Biochemist: The target is an MPN domain-containing protein from Gammaproteobacteria, possibly just one domain of it.

Its sequence is: MRARSRVRESTVVRTAPPEGAVRTREDRTISQALRILEQRLVGAGVLLNEVATCGAFFQLRLGSEEREHFEVAFLNAQHQLIAVERLFSGTVDGAEVHPRIVAQRALALNASAVLVAHNHPSGRSEPSALDRALTTRLKSALGLVAVRLLDHFVVTTREATSMAARGWV

The starting design, a 71-residue minibinder, is: SQEKVERLMEEMIEASDAGDDERFASVARELKEELERDRRENGIVLSREEVALLMELKLYIKEYDRKRRSQ

Predicted structure:
């Protein structure tokens, strides 16, 4: 239906209630819709083969989080999404991200490749030296079990930075 | 409008609950178009959740259409 139900709102922002009050029905509805869509993206085997698409995917999932999280998208040989898992939370560095856990999950899911991402709550999307070191360790560990690390994204509310595009994967 | 976006989200959820994949895709496309219209033509600033919804809808519709073409 293309009928224009217009609301003239030059200054109105569509937002959740500003206080710490109980969420409205609208807030619960959009959260439910998002959850359903994410499940369907996994079920449909969405192709995650373009840098911009992959970056947007992780940015939407992680970019606004107040804590650091590390997520892995597990892919089959055709780069179709099998699963996405948030495997580590808190400070994301080499000591707290365990490549063997990523490898264990990849093998359990029969994944051929992975994309990984973490957020910087600070808003700085530039990968750190620790992020680069982690990426190298992860690539090596996954390679031993024939799982390719395709990219590592550092995401913020504003953008997603591909480490592969920088030559660091 | 905000009311239309809410109704379309509810319709999409209902289609999902019913297992009606064709209706789900149809409603998802309409919801994507309404969100884009609100942002582009009505001067509405989408919330973070609405931006997320729009991006996930775009990914879903792209894949749905791709599968139909490959048949």
């Amino acid at each position: 239906m293309r009928a224009r139900s217009r609301v003239r709102e030059s200054t109105v922002v569509r937002t959740a209630p500003p206080e710490g009050a109980v969420r409205t029905r609208e807030d619960r509805t959009i959260s439910q819709a998002l959850r359903i869509l994410e499940q369907r993206l996994v079920g449909a085997g969405v192709l995650l083969n373009e840098v911009a698409t992959c970056g947007a995917f992780f940015q939407l999932r992680l970019g606004s989080e107040e804590r650091e999280h590390f997520e892995v998208a597990f892919l089959n040989a055709q780069h179709q999404l099998i699963a996405v898992e948030r495997l580590f939370s808190g400070t994301v560095d080499g000591a707290e991200v365990h490549p063997r856990i990523v490898a264990q999950r990849a093998l359990a899911l029969n994944a051929s490749a992975v994309l990984v991402a973490h957020n910087h709550p600070s808003g700085r999307s530039e990968p750190s030296a620790l992020d680069r070191a982690l990426t190298t360790r992860l690539k090596s560990a996954l390679g031993l079990v024939a799982v390719r690390l395709l990219d590592h994204f550092v995401v913020t509310t504003r953008e997603a930075t591909s480490m592969a595009a920088r030559g660091w994967v | 409008s905000q009311e239309k976006v809410e109704r379309l989200m509810e319709e999409m959820i209902e289609a999902s609950d019913a297992g009606d994949d064709e209706r789900f895709a149809s409603v998802a496309r309409e919801l994507k178009e309404e969100l884009e219209r609100d942002r582009r033509e009505n001067g509405i600033v989408l919330s973070r959740e609405e931006v997320a919804l729009l991006m996930e809808l775009k990914l879903y519709i792209k894949e749905y259409d791709r599968k139909r073409r490959s048949q």

What is the site like?

Structural biologist: It is largely helical, with a hydrophobic surface that includes target Ile30, Leu34, Ile36, Leu37, Leu41 and Leu60, alongside charged Arg25, Glu38 and Arg40. The binder meets it mainly through helices 1 and 3. Every structure and binding outcome here is computed, and none is measured.

Biochemist: What does Val51Glu do in binder helix 3?

Structural biologist: Val51 rests against target Leu60. The edit is predicted to strengthen binding, so this design becomes the reference, the one we build on and compare against. Glu51 only grazes Leu60, and binder Lys67 stops packing against target Ala44, so the contacts don't explain the gain.

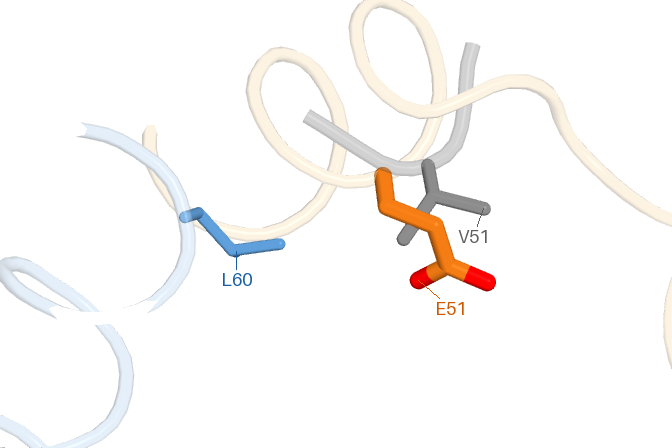
Val51Glu near target Leu60, with the old side chain gray, the new one orange and target residues blue. Only one of the repeated predictions is pictured each time, with dashes for its possible hydrogen bonds; the text counts only contacts that most of the models share.

Biochemist: What about Gln2Leu, in helix 1?

Structural biologist: Gln2 just brushes target Arg4. Predicted binding is essentially unchanged, and the reference stays. Leu2 lies against target Arg14, apparently to little effect.

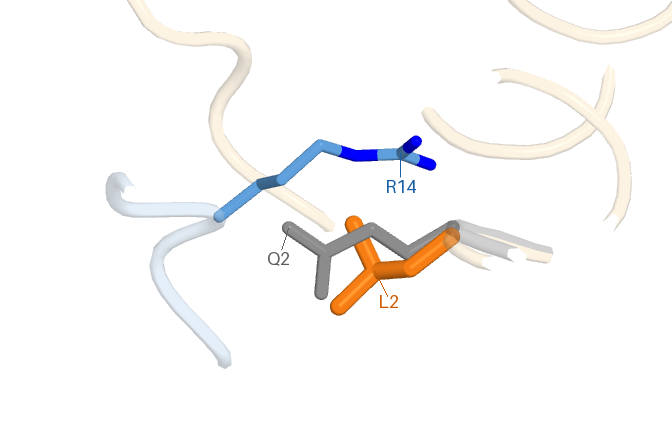
Gln2Leu near target Arg14, with the old binder laid onto the new pose.

Biochemist: And Met55Leu with Tyr60His, both in helix 3?

Structural biologist: Met55 contacts target Ala56 and Leu60, while Tyr60 lies against target Leu37 and Arg40, hydrogen-bonding to the latter. There is no clear predicted change, so the pair is set aside. Leu55 adds target Phe57, and His60 keeps the packing but loses the hydrogen bond. The edits could be neutral or could offset each other.

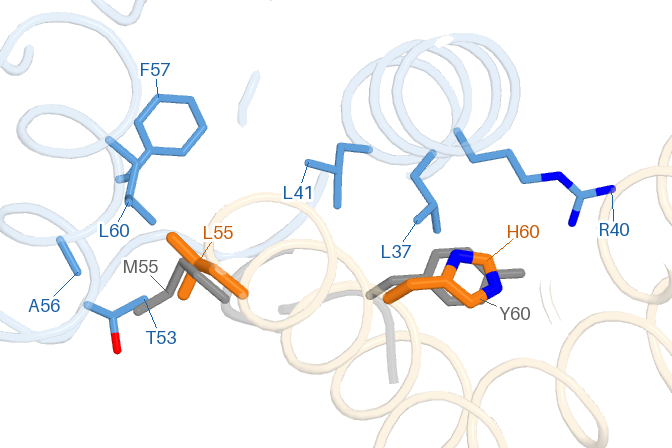
Met55Leu and Tyr60His with target Leu37, Arg40, Ala56, Phe57 and Leu60.

Biochemist: How does Glu49Trp fare, early in helix 3?

Structural biologist: Glu49 forms a salt bridge with target Arg2 and touches Ile30 and Leu34. The modelled interface holds level, and Glu49 stays. Tryptophan meets target Pro17 and Ile30, perhaps an even trade for the salt bridge.

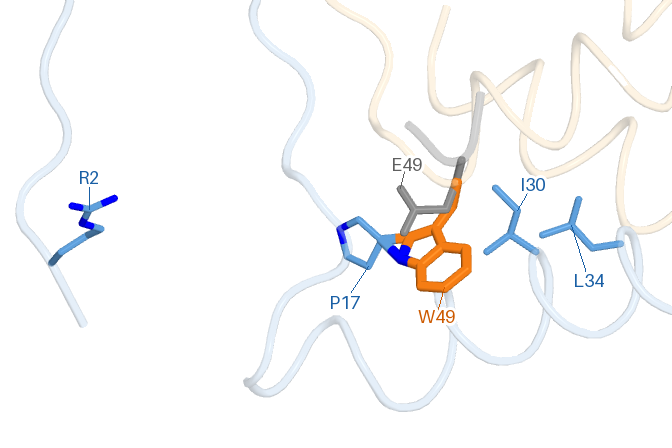
Glu49Trp with target Arg2, Pro17, Ile30 and Leu34.

Biochemist: What happens with Leu53Glu, a turn further along?

Structural biologist: Leu53 sits against target Leu34. This is a predicted loss. Glu53 still reaches Leu34, but binder Glu6 and Met9 lose contacts with target Thr29. A carboxylate probably suits this hydrophobic patch poorly, since it is costly to strip of water.

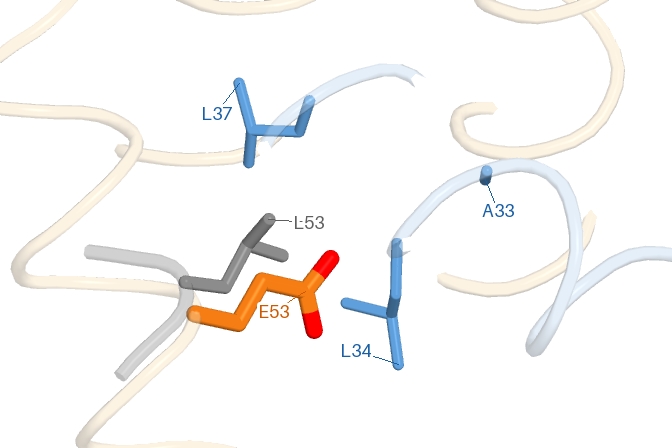
Leu53Glu beside target Ala33, Leu34 and Leu37.

Biochemist: And Asp38Asn, in helix 2?

Structural biologist: Asp38 makes only glancing contact with target Arg4. Predicted binding stays about the same, so the edit is dropped. Asn38 has no persistent target contact, which suggests the charge contributes little here.

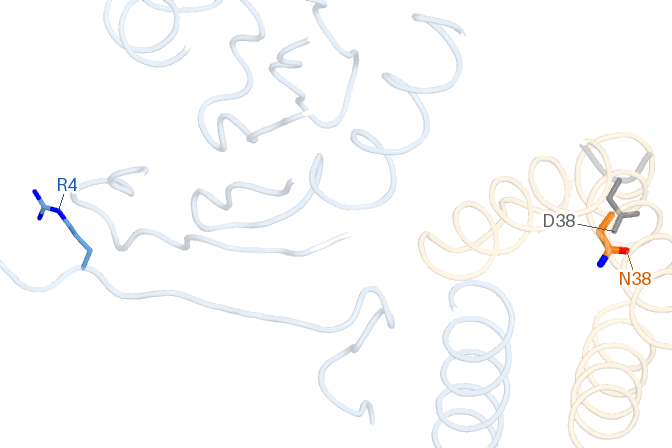
Asp38Asn near target Arg4.

Biochemist: What comes of Ser16Gln in helix 1 together with Tyr60Gln?

Structural biologist: Ser16 touches target Ile36, and Tyr60 engages target Leu37 and Arg40. The modelled interface deteriorates. Gln16 keeps Ile36 and hydrogen-bonds to Arg40. Gln60 leaves Arg40, contacts target Leu37 and Leu41, and bonds to the Leu37 backbone. Losing the aromatic ring may outweigh the new hydrogen bonds, though neither edit is isolated.

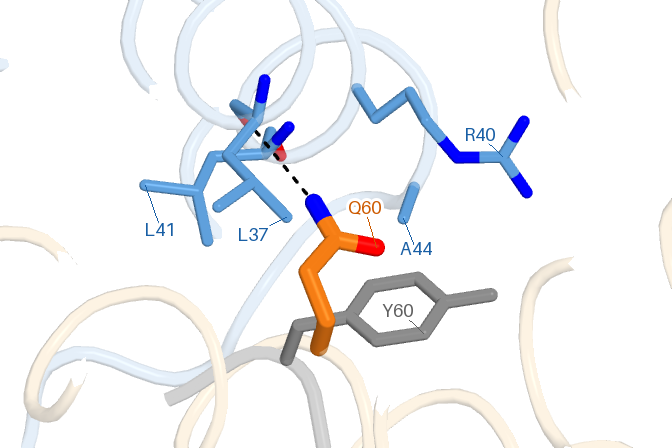
Tyr60Gln with target Leu37, Arg40, Leu41 and Ala44.

Biochemist: How about Gln2Met with Ile13Lys, both in helix 1?

Structural biologist: Gln2 skims target Arg4, and Ile13 nestles against target Gln32, Ala33 and Ile36. The design shows neither a predicted gain nor a loss, and the reference stands. Met2 leans on Arg4, while Lys13 keeps Gln32 and Ile36. Lysine's long hydrocarbon stem may partly substitute for isoleucine.

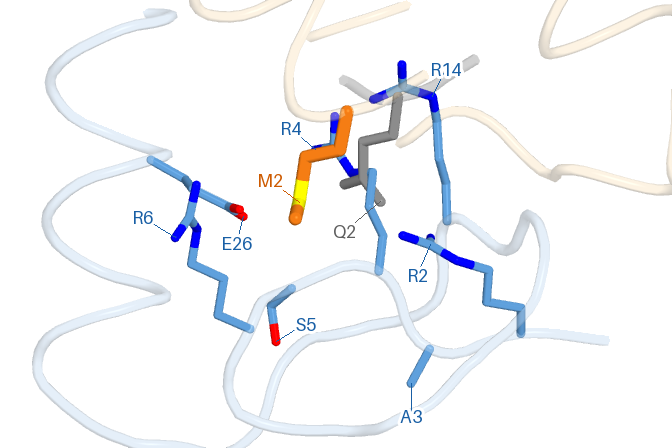
Gln2Met near target Arg4, Arg6, Arg14 and Glu26.

Biochemist: What does Met55Leu do alone?

Structural biologist: Met55, again, lies against target Ala56 and Leu60. The predicted gain is large, and Leu55 joins Glu51 in the reference. It keeps those partners and adds target Phe57, while binder Glu51 settles against Leu60. The branched, less flexible leucine probably fits this patch more snugly. That suggests Tyr60His cancels the benefit in the earlier pair.

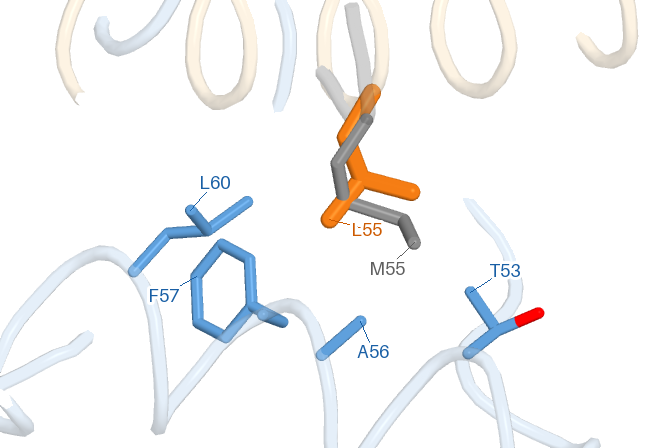
Met55Leu with target Thr53, Ala56, Phe57 and Leu60.

Biochemist: And Glu56Ala with Leu59Ile, in helix 3?

Structural biologist: Glu56 contacts target Leu37, Leu41 and the like-charged Glu38, while Leu59 contacts target Leu48 and Thr53. The pair is predicted to weaken binding. The pose shifts, with the new alanine against target Leu37 and Leu60 and the isoleucine against target Leu41 and Ala56. Altered packing may outweigh any relief of repulsion, but neither edit can be singled out.

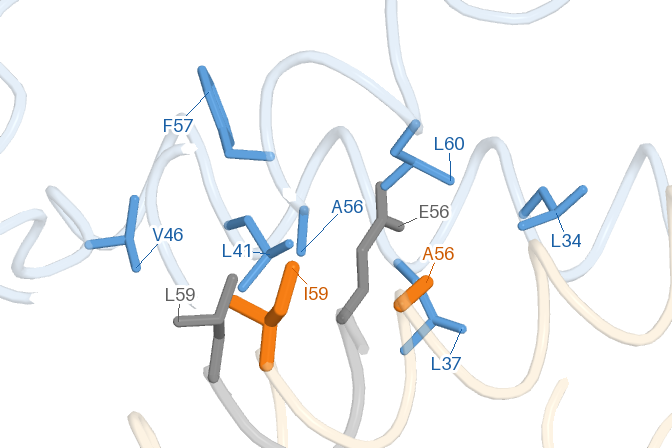
Glu56Ala and Leu59Ile with target Leu37, Leu41, Ala56 and Leu60.

Biochemist: What about Leu57Tyr, in the same helix?

Structural biologist: Leu57 presses against target Leu37. Here the modelled interface deteriorates sharply. Tyr57 hardly reaches Leu37, and binder Lys62 loses its salt bridge to target Glu50. The bulkier, more polar ring probably cannot sit where leucine does.

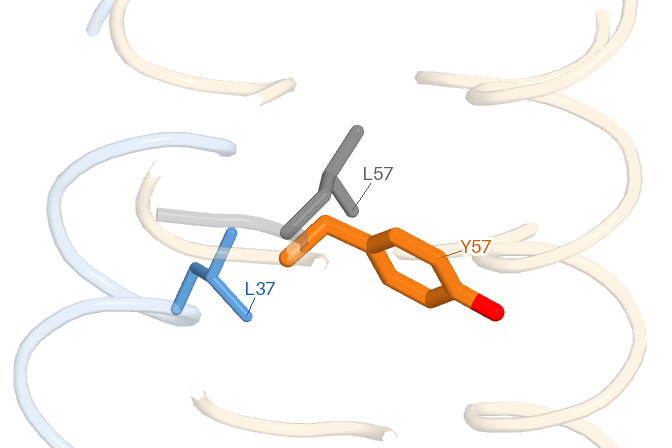
Leu57Tyr beside target Leu37.

Biochemist: How do Ile13Phe in helix 1 and Phe24Leu in helix 2 fare together?

Structural biologist: Ile13 touches target Gln32, Ala33 and Ile36, and Phe24 covers target Ile36, Leu37 and Arg40. The result is a large predicted loss. Phe13 adds target Thr29, but Leu24 misses Leu37, and binder Met9 comes off target Ala33. Crowding at 13, a gap at 24, or both could be responsible.

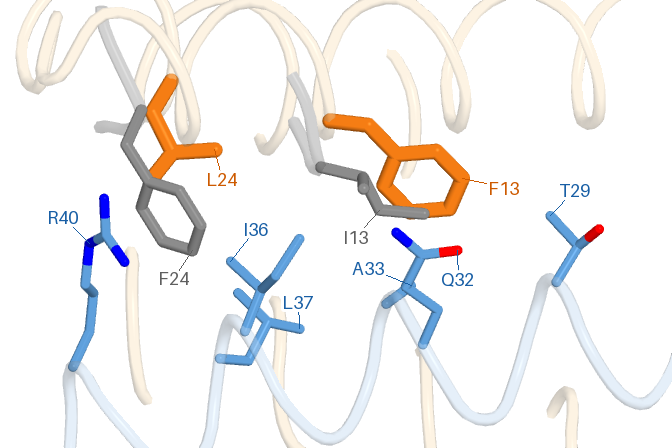
Ile13Phe and Phe24Leu with target Thr29, Ala33, Ile36, Leu37 and Arg40.

Biochemist: And Glu50Leu, in helix 3?

Structural biologist: Glu50 makes a salt bridge with target Arg4 and touches Ile30. Predicted binding is much the same, so Glu50 remains. Leucine keeps Ile30 without the bridge, which may be worth little or be offset by hydrophobic contact.

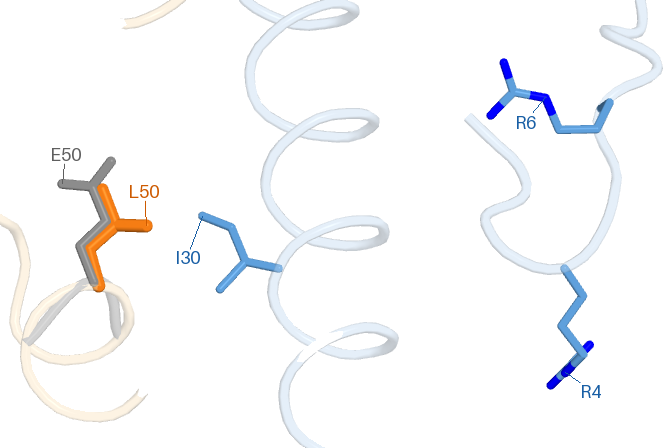
Glu50Leu with target Arg4, Arg6 and Ile30.

Biochemist: What does Ser47Tyr do, in the loop before helix 3?

Structural biologist: Ser47 has no lasting contact with the target. The modelled interface is no better or worse, and the reference is kept. Tyr47 lies against target Arg2 and Arg4, while binder Tyr60 loses its hydrogen bond to target Arg40. The target's N-terminal stretch may be too flexible to offer much grip.

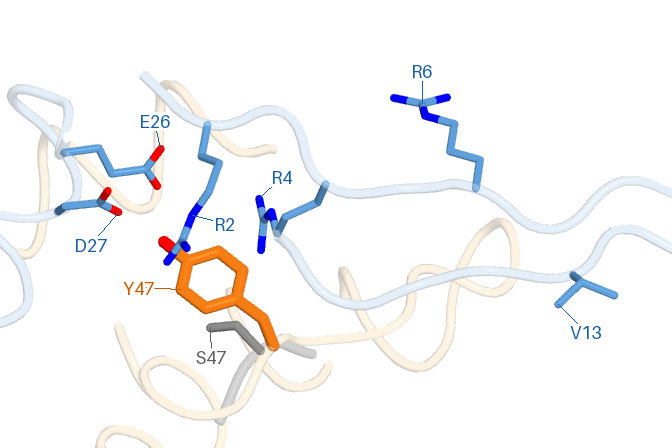
Ser47Tyr near target Arg2, Arg4 and Arg6.

Biochemist: What about Arg48Leu with Lys67Met, at opposite ends of helix 3?

Structural biologist: Arg48 rests on target Ser64, and Lys67 hydrogen-bonds to the backbone of target Ala44. Together the edits are predicted to weaken binding. Leu48 merely brushes target Leu60 and Ser64, and Met67 scarcely meets Ala44. The long basic side chains may secure the helix ends, though their separate roles are unresolved.

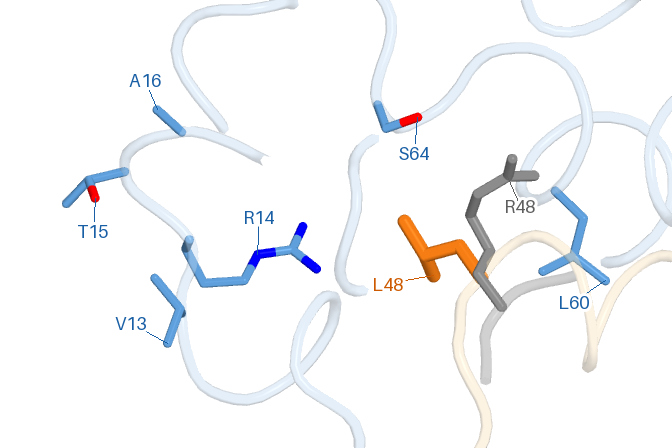
Arg48Leu near target Arg14, Leu60 and Ser64.

Biochemist: And Glu56Leu?

Structural biologist: Glu56 sits against target Leu37 and Leu41, close to the like charge of Glu38. The edit is predicted to weaken binding greatly. Leu56 keeps those neighbours and adds target Leu34 and Leu60, but binder Glu49 and Glu51, respectively, lose them. The contacts don't fully explain this. Since the alanine-containing design also loses, glutamate may help set the pose in a way nonpolar residues don't.

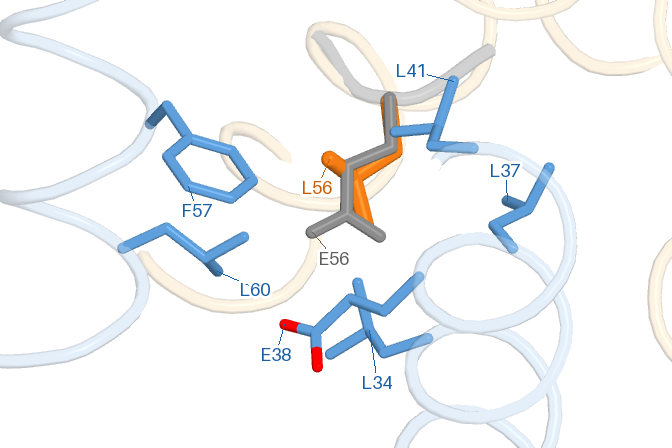
Glu56Leu with target Leu34, Leu37, Glu38, Leu41 and Leu60.

Biochemist: What happens with Glu49Asp and Ala52Arg, in helix 3?

Structural biologist: Glu49 touches target Ile30 and Leu34, and Ala52 touches target Leu60. The modelled interface improves, and both edits enter the reference. Asp49 keeps the same partners. Arg52 stretches along target Leu34, Leu60 and Arg61 and forms a salt bridge with Glu38. That pairing and packing plausibly outweigh repulsion from Arg61, but no design separates the two edits.

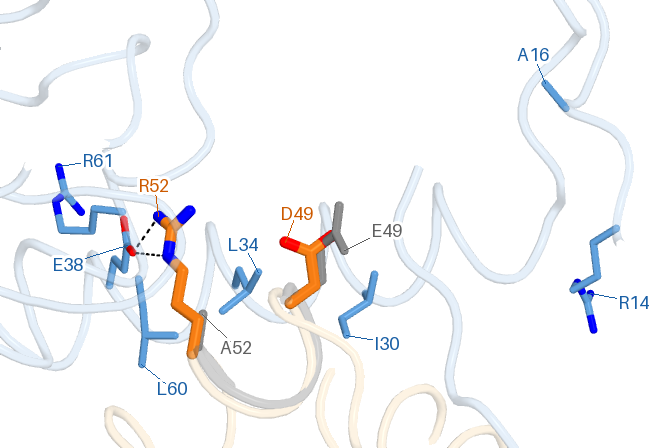
Glu49Asp and Ala52Arg with target Ile30, Leu34, Glu38, Leu60 and Arg61.

Biochemist: How about Gln2Glu?

Structural biologist: Gln2 now rests against target Arg4. Predicted binding holds steady, so glutamine stays. Glu2 touches Arg4 too, but forms no salt bridge, which may be why the opposite charge adds nothing evident.

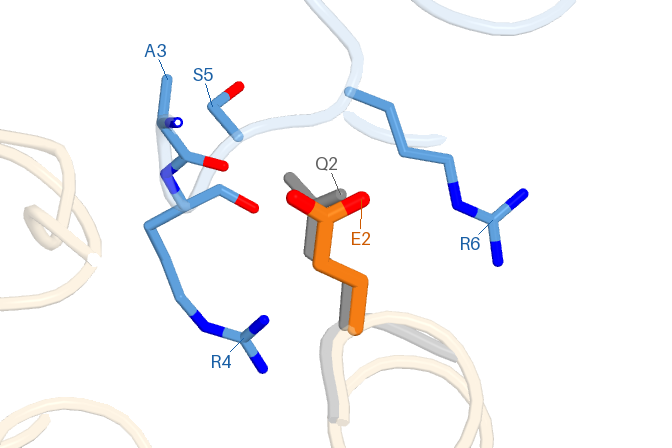
Gln2Glu with target Ala3, Arg4, Ser5 and Arg6.

Biochemist: And Gln2Ser?

Structural biologist: Starting from that same contact with target Arg4, there is no appreciable predicted change, and the reference stands. Ser2 only grazes target Glu26. Given the leucine, methionine and glutamate designs, this position seems to matter little.

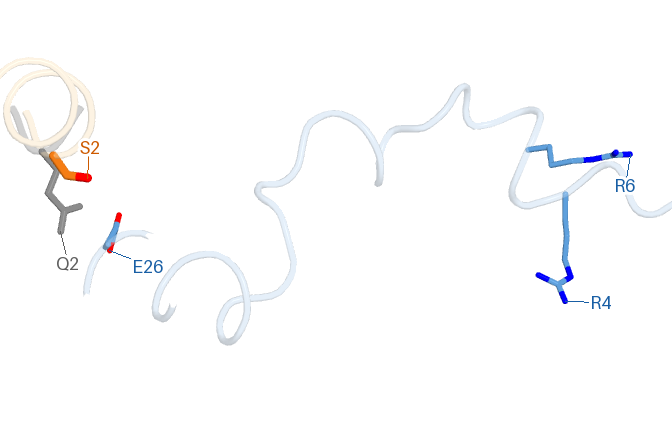
Gln2Ser near target Arg4, Arg6 and Glu26.

Biochemist: Which design comes out best overall?

Structural biologist: The one carrying Glu49Asp, Val51Glu, Ala52Arg and Met55Leu. It shows a large predicted gain over the start, and its interface is modelled with confidence.

Its sequence is: SQEKVERLMEEMIEASDAGDDERFASVARELKEELERDRRENGIVLSRDEERLLLELKLYIKEYDRKRRSQ

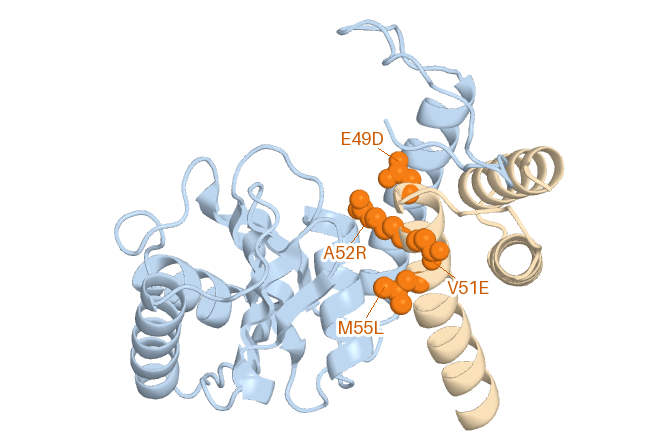
The whole final complex, with the target pale blue, the binder pale orange and side chains that differ from the start as orange spheres.

Biochemist: So what does this target want from a binder?

Structural biologist: The predictions favor closely fitted hydrophobic side chains. Binder Met9, Ile13, Phe24, Leu53 and Leu57 cover the target helix that carries Ile30 through Leu37. Leucine at binder position 55, facing target Ala56, Phe57 and Leu60, gives the clearest single predicted gain. Tyrosine appears preferred at binder position 60, where it offers both a ring and a hydrogen bond to target Arg40.

Around that core, they favor charged binder residues: glutamate at 51 and 56, and Arg52 reaching target Glu38, a choice supported only in combination with Asp49. They also favor keeping the Arg48 and Lys67 pair. Edits at binder positions 2, 38, 47 and 50, near the target's N-terminal stretch, make little difference.

They argue against an acid at binder position 53, tyrosine at 57, leucine at 56, and the pairs Ile13Phe with Phe24Leu, Glu56Ala with Leu59Ile, and Ser16Gln with Tyr60Gln. On this surface, the predictions favor side chains of the right shape and polarity over simply adding hydrophobic contact.